# Fitting a nanobody to a BrnT family toxin

This site on a BrnT family toxin from Oxalobacteraceae mixes greasy side chains with acidic ones. Covering the greasy groups releases water, but covering a carboxylate is costly unless the binder supplies a polar partner. A nanobody had to manage both on one surface.

Target sequence: MQITFDPEKDKLNRRKHGVSLSRAMDFEWEHAVTWLDQRFEYGESRVCALGMIGVRLHFMAFVEKRGVLRIISLRKANVNEERRYAETT

Starting nanobody: QVQLVESGGGLVQAGGTLKLSCAASGSIENILTEAWYRQAPGKQRELVASISFAGSTKYADSVKGRFTISKDNAENTLYLRMNSLKPEDTAVYYCKARKFSGGSAVTYWGQGTQVTVSS

The two are predicted to dock like this:
């Protein structure tokens, strides 16, 4: 599997969330929680994930195609997402 | 289906070194993470080390600085190099993989290999 992202989306993500999409390289998959995003409209399945990066829980949205994860957004988790992670793990 | 087969366990004196291998076969595309777990008699199975497809690693505090996880993608083999072994490291060691399929992660386990560290 490989990680990719659009440099322009990375700039927007850093501006909006203070996090580089490149931090997806440090995402802890061993204890990650994943689900399909029910809001996609054009045949592209988006996946949401909660997992640790360092000592902080993060939310990540991505598309998987043929072993390539295209990262759409990455940010620190909010309170509701922290609760979901605690209840699921 | 993913098959995981561990090897390299055995009896070793304290302070010694072992290298465990886990060969993966079958439908091994889309592996998100691979890990070593261990279970000592009378204890719960615990994470020893993990490595993501992107190369990010995590270690249990009890093994940091002594154990190293690595992956050979060409051989589809996961390794655990164990240095400075202690009697407390005695356990059955299990290989684990999580594979991404249909928007979720599916877990596979190996059968385990015994590591015994004598005083």
């Amino acid at each position: 599997m490989q990680i990719t992202f659009d440099p322009e989306k990375d700039k927007l993500n850093r501006r909006k969330h203070g996090v580089s999409l490149s931090r997806a390289m440090d995402f802890e998959w061993e204890h990650a929680v994943t689900w399909l995003d029910q809001r996609f409209e054009y045949g592209e399945s988006r996946v949401c994930a909660l997992g640790m990066i360092g000592v902080r829980l993060h939310f990540m949205a991505f598309v998987e195609k043929r072993g390539v994860l295209r990262i759409i957004s990455l940010r620190k988790a909010n309170v509701n997402e922290e609760r979901r992670y605690a209840e699921t793990t | 289906q993913v098959q995981l087969v561990e090897s390299g366990g055995g009896l070793v004196q304290a302070g010694g070194t072992l290298k465990l291998s886990c060969a993966a076969s079958g439908s091994i595309e889309n592996i998100l993470t691979e890990a070593w777990y261990r279970q000592a008699p009378g204890k719960q199975r615990e994470l020893v080390a993990s490595i993501s497809f992107a190369g990010s690693t995590k270690y249990a505090d009890s093994v940091k600085g002594r154990f190293t996880i690595s992956k050979d993608n060409a051989e589809n083999t996961l390794y655990l190099r164990m240095n400075s072994l202690k009697p407390e490291d005695t356990a059955v060691y299990y290989c684990k993989a999580r594979k991404f399929s249909g928007g979720s992660a599916v877990t596979y386990w190996g059968q385990g290999t015994q590591v015994t560290v004598s005083s």

Nothing was measured: all structures were computed, and all statements about binding were inferred from them. Numbering is sequential along each chain, not an antibody scheme. Mutations were always in the nanobody, and each candidate was built from and compared with the best design so far, the incumbent.

Initially, the nanobody's Phe53 in CDR2 lay against target Met1, Gln2, Ile3, Trp29 and Leu69. Its Thr33, Tyr37, Ser50, Lys96 and Arg98 surrounded target Glu30, while Phe100 in CDR3 covered target Val47, Phe62 and Glu64.

## Around the target's Trp29

Thr33Arg + Phe53Leu + Gly103Val was predicted to bind far worse, and the starting design remained the incumbent. No reliable pose emerged. In CDR1, Thr33 had touched target Trp29 and hydrogen-bonded to Glu30. Arginine may have been too bulky there, or leucine too small to replace Phe53.

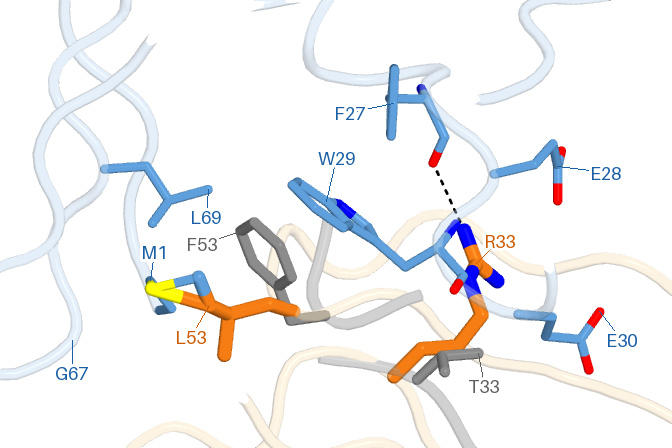
Phe53Leu and Thr33Arg near target Met1, Trp29, Glu30 and Leu69, with old side chains gray, new ones orange and target residues blue. Only one of the repeated predictions is pictured each time, with dashes for its possible hydrogen bonds; the discussion ignores those that don't recur across predictions.

With Phe53Leu + Ser56Asp + Arg98Val, predicted affinity decreased sharply, and the candidate, which could not be placed with confidence, was dropped. It removed both the aromatic ring and an arginine that had bonded to the target backbone. Asp56 also risked repulsion from target Asp26.

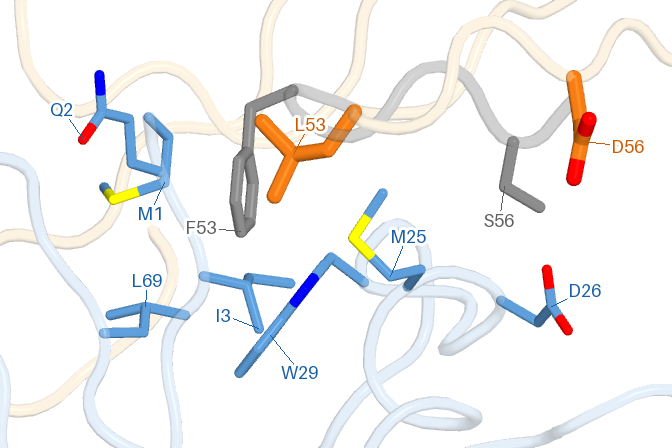
Phe53Leu and Ser56Asp beside target Met1, Ile3, Asp26 and Trp29.

## The acidic stretch and its neighbours

Ser56Lys + Gly102Arg + Ala105Leu was predicted to bind better and became the incumbent. Ser56 had only grazed target Asp26, whereas lysine formed a salt bridge with it. In CDR3, Leu105 rested on target Ala32 and Thr34, which alanine had scarcely reached. Arg102 stayed peripheral, so the other two mutations were likelier contributors.

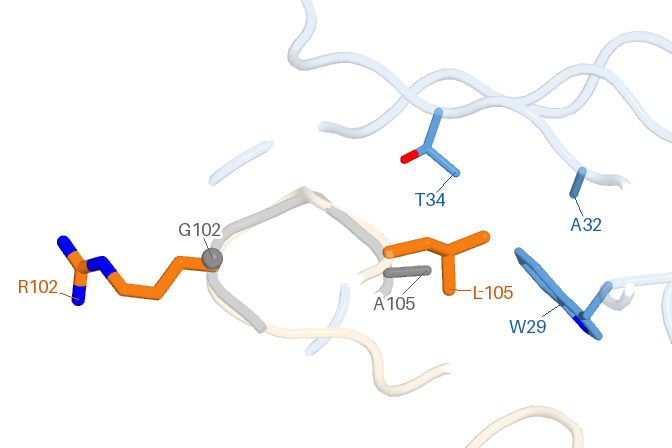
Ala105Leu and Gly102Arg with target Trp29, Ala32 and Thr34.

Predicted affinity increased with Leu32Met + Arg98Val, and both were carried forward. In CDR1, the longer, flexible methionine kept contact with target Met1 and Trp29 and added Leu69. Val98 gave up arginine's hydrogen bonds to the target backbone, and the nanobody's Thr33 lost its bond to Glu30. Better nonpolar packing may have outweighed those losses.

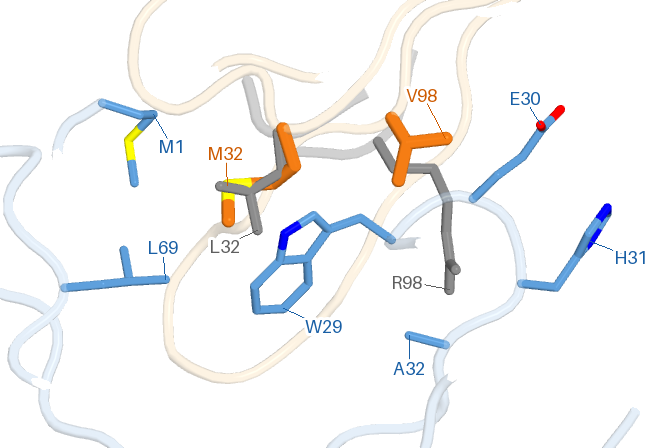
Leu32Met and Arg98Val among target Met1, Trp29, Glu30, Ala32 and Leu69.

Ser52Thr + Lys58Val left predicted affinity about unchanged, so the incumbent stood. In CDR2, Thr52 gained contact with target Trp29, but Val58 merely touched target Glu28 where lysine had paired with its charge. The bridge from the nanobody's Lys56 to Asp26 also disappeared. New packing possibly offset the lost ion pairs.

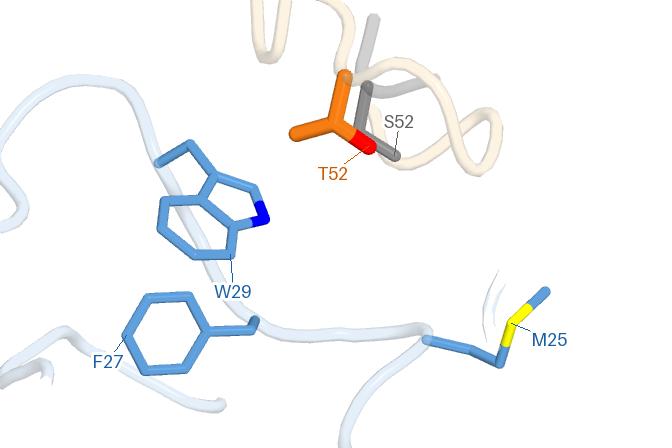
Ser52Thr next to target Met25, Phe27 and Trp29.

Phe53Leu + Lys56Arg + Lys96Glu was predicted to bind much worse and was discarded. It gave no dependable pose. Besides shrinking residue 53, it replaced the lysine paired with target Glu30 by another carboxylate, a plausible source of repulsion.

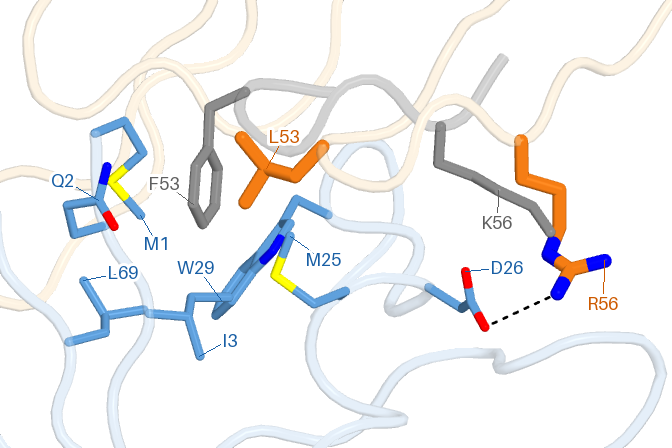
Phe53Leu and Lys56Arg near target Met1, Ile3, Asp26 and Trp29.

## The target's strands and amino terminus

For Phe100Leu + Ser104Thr + Leu105Ile, predicted affinity held roughly steady, and the incumbent was retained. Leu100 kept target Phe62 and Glu64 but lost Val47. Ile105 kept only target Thr34, letting go of Trp29 and Ala32, and residue 104 stayed marginal. The contacts did not explain why these losses cost so little.

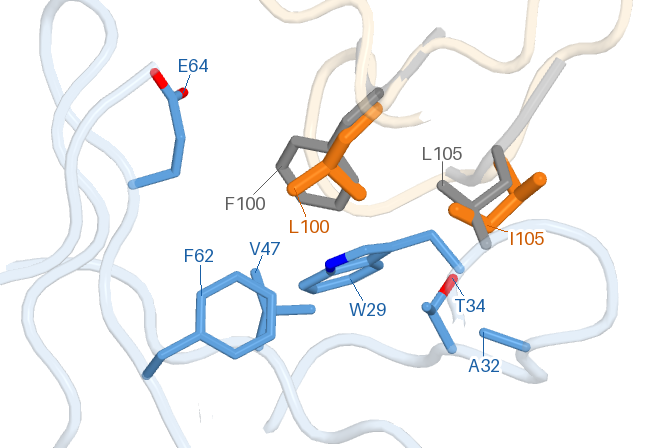
Phe100Leu and Leu105Ile against target Ala32, Thr34, Val47 and Phe62.

Asn30Gly + Met32Leu was predicted to bind worse and was set aside. The nanobody's Asn30 had lain against target Met1 and hydrogen-bonded to Glu64, and glycine had no side chain for either job. Restoring Leu32 also surrendered target Leu69, so either mutation could have contributed.

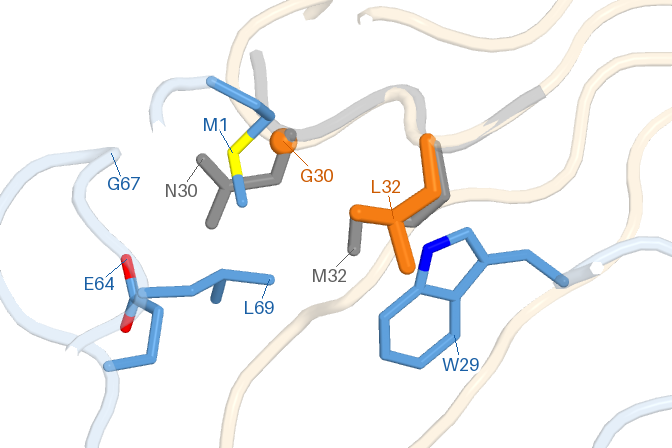
Met32Leu and Asn30Gly around target Met1, Trp29, Glu64 and Leu69.

A large decrease in predicted affinity followed Asn30Gln + Phe53Met + Lys58Glu, which was not kept. The pose was uncertain. Methionine lacked the flat ring that had spanned the target's hydrophobic patch, and Glu58 put negative charge where lysine had paired with target Glu28.

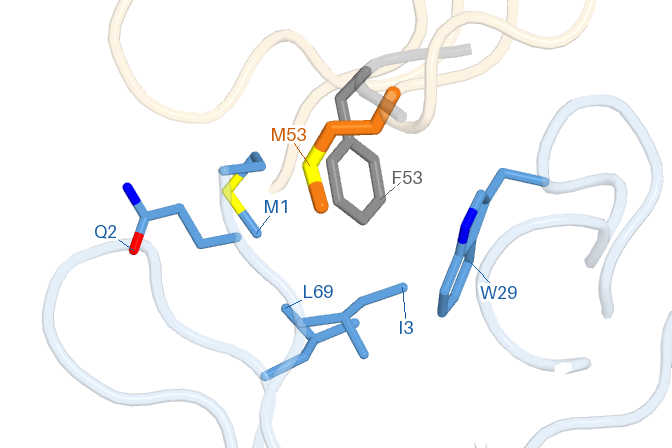
Phe53Met, with the variant laid onto the earlier design's pose, near target Met1, Ile3, Trp29 and Leu69.

Ile31Met + Ser50Asp + Phe100Tyr was predicted to bind far worse, leaving the incumbent in place. No convincing complex was obtained. Ser50 had sat close to target Glu30, making aspartate a chemical suspect, though Tyr100 also added a hydroxyl near the nonpolar target Val47 and Phe62.

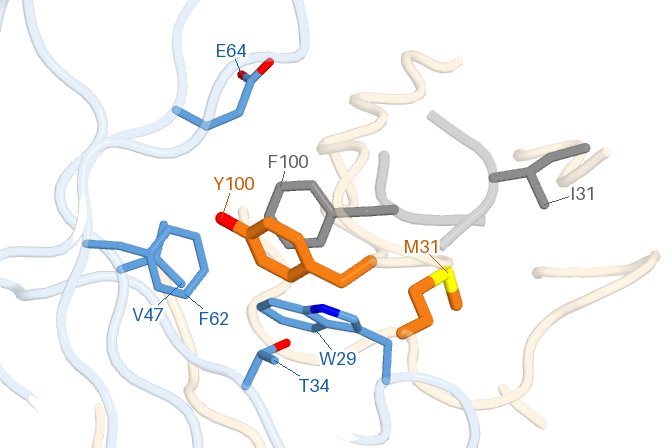
Phe100Tyr and Ile31Met with target Trp29, Val47, Phe62 and Glu64.

## The contacts of CDR1 and CDR3

Thr33Ile + Ala54Ile decreased predicted affinity greatly and was rejected. The nanobody shifted: Ile33 had no stable target contact, and residue 54 left target Met25 for Trp35 and Arg84. The framework residue Tyr37 lost its hydrogen bond to target Glu30. The larger side chains may not have fitted the original arrangement.

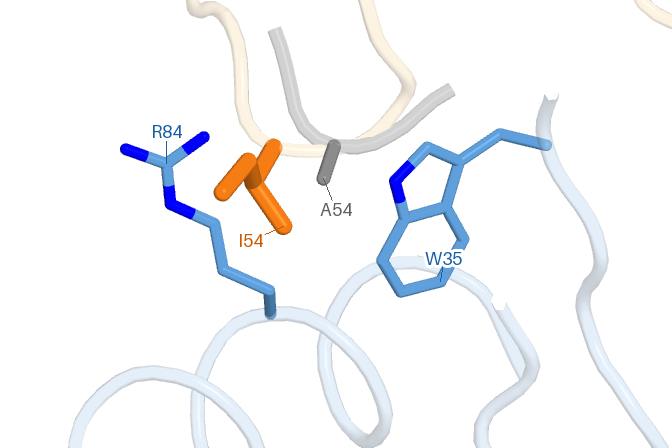
Ala54Ile, with the old binder laid onto the new pose, near target Trp35 and Arg84.

Thr33Ser + Phe100Leu + Gly103Ser was predicted to bind better and took over as incumbent. Ser33 still touched target Trp29 and regained the hydrogen bond to Glu30. Ser103 kept glycine's backbone bond to target Thr34 while adding contact with Leu36 and Val47. It may thus have compensated for Leu100, which no longer reached Val47.

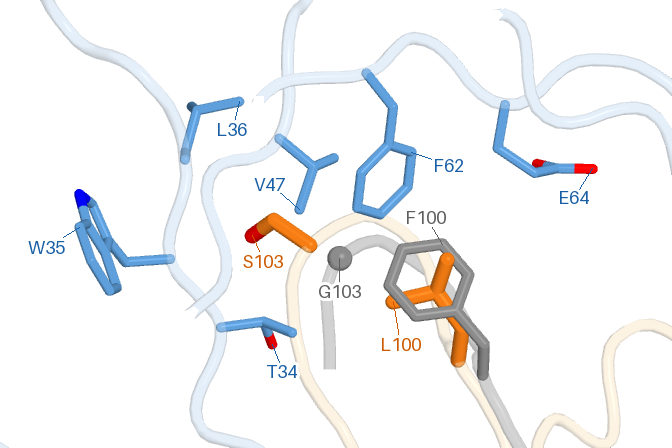
Gly103Ser and Phe100Leu along target Thr34, Leu36, Val47 and Phe62.

Asn30Arg + Arg102Lys made little difference to predicted affinity and was not adopted. Arg30 touched target Met1 and Glu64, but asparagine's hydrogen bond was gone and no salt bridge replaced it. Lys102, like arginine, only brushed target Val47.

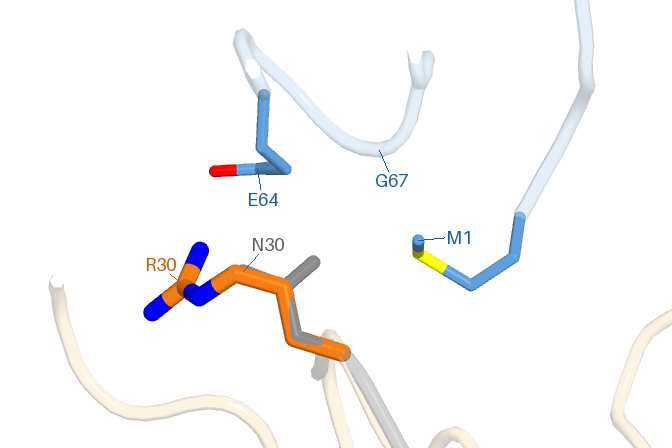
Asn30Arg beside target Met1, Glu64 and Gly67.

With Ser33Pro + Ser52Asn + Ser104Arg, the nanobody was predicted to bind much worse, and the incumbent stayed. The pose was unresolved. Proline removed the hydroxyl available to target Glu30 and could have distorted CDR1, while the other mutations enlarged residues that had made only glancing contact.

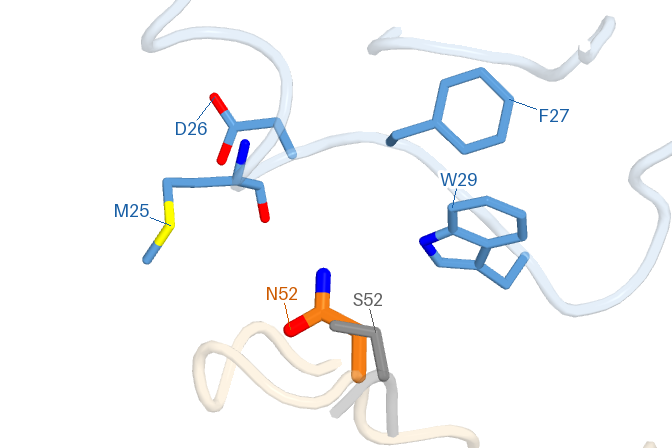
Ser52Asn, with the variant laid onto the earlier design's pose, near target Met25, Phe27 and Trp29.

Predicted affinity decreased for Val98Thr + Ser103Thr + Leu105Gln, so it went no further. Gln105 hydrogen-bonded to the backbone of target Ala32 but lost leucine's packing on that residue and Trp29. Thr103 lost target Val47, and Thr98 made no lasting contact. The new bond apparently did not repay the lost packing.

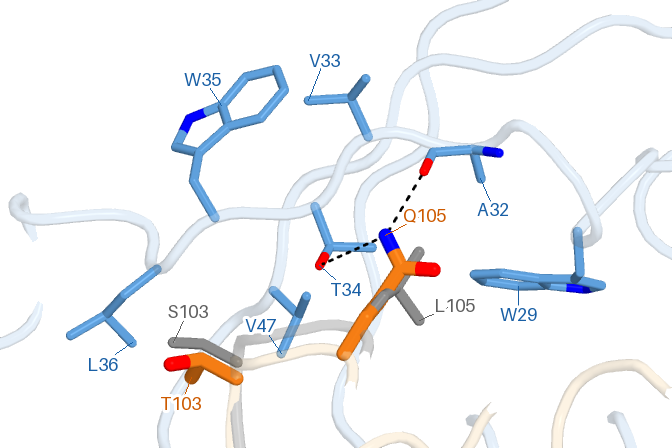
Leu105Gln and Ser103Thr facing target Trp29, Ala32, Thr34, Leu36 and Val47.

## Along the target's Asp26, Glu28 and Glu30

Lys56Pro + Leu105Arg was predicted to bind worse and did not displace the incumbent. Pro56 touched target Asp26 but could not form a salt bridge. Arg105 bonded to the backbone of target Glu30 and Ala32, giving up leucine's contact with Trp29. Again, extra hydrogen bonds seemed insufficient compensation.

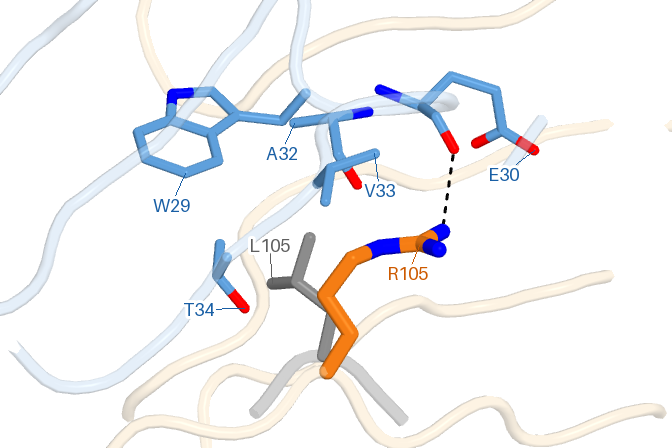
Leu105Arg with target Trp29, Glu30, Ala32 and Thr34.

Ser50Tyr + Lys58Pro brought a steep decrease in predicted affinity and was abandoned. Tyr50 hydrogen-bonded to target Glu28, but Pro58 lost the salt bridge there. The nanobody's Tyr37, Phe53 and Ala54 also lost packing on target Glu30, Leu69 and Met25, respectively, suggesting that the added bulk or the proline disturbed the fit.

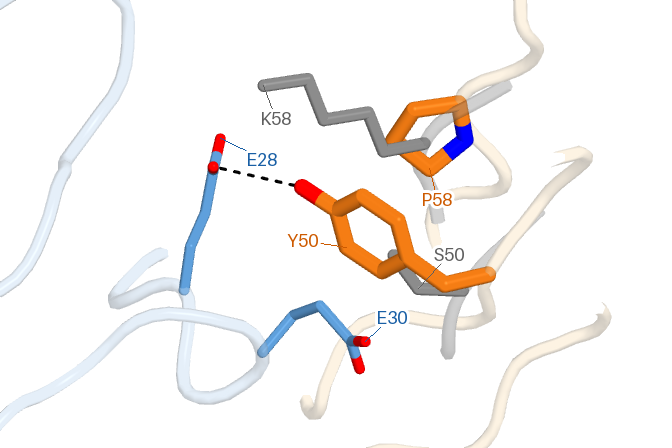
Ser50Tyr and Lys58Pro near target Glu28 and Glu30.

## What the target wants

The best design carried Leu32Met + Thr33Ser + Ser56Lys + Arg98Val + Phe100Leu + Gly102Arg + Gly103Ser + Ala105Leu. It had a confidently modelled interface and was predicted to bind far better than the starting nanobody.

Best design: QVQLVESGGGLVQAGGTLKLSCAASGSIENIMSEAWYRQAPGKQRELVASISFAGKTKYADSVKGRFTISKDNAENTLYLRMNSLKPEDTAVYYCKAVKLSRSSLVTYWGQGTQVTVSS

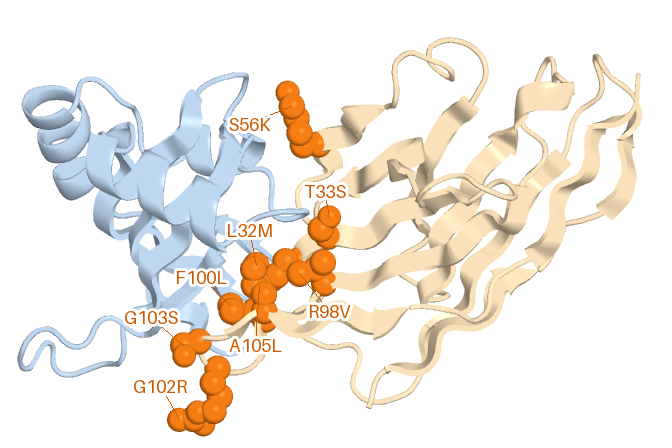
The whole final complex, with the target pale blue, the binder pale orange and side chains that differ from the start as orange spheres.

Because mutations came in groups, single-position preferences remain inferences. The predictions favor covering target Met1, Trp29 and Leu69 with the binder's aromatic Phe53 and flexible Met32. Every candidate lacking Phe53 lost a reliable pose.

For target Glu30, they favor small hydroxyl side chains at binder positions 33 and 50, alongside Tyr37 and Lys96. Lysines at binder positions 56 and 58 suit target Asp26 and Glu28, although one candidate lost both bridges at little predicted cost. Binder Asn30 or Arg30 can meet target Met1 and Glu64.

In CDR3, the predictions favor a nonpolar residue at 100 against target Phe62, serine at 103 beside Thr34, Leu36 and Val47, and an aliphatic residue at 105, with leucine reaching Trp29 and Ala32. They argue against acidic residues facing the target's carboxylates, bulk at binder positions 33, 50 and 54, the prolines tried, and trading nonpolar packing at 105 for hydrogen bonds.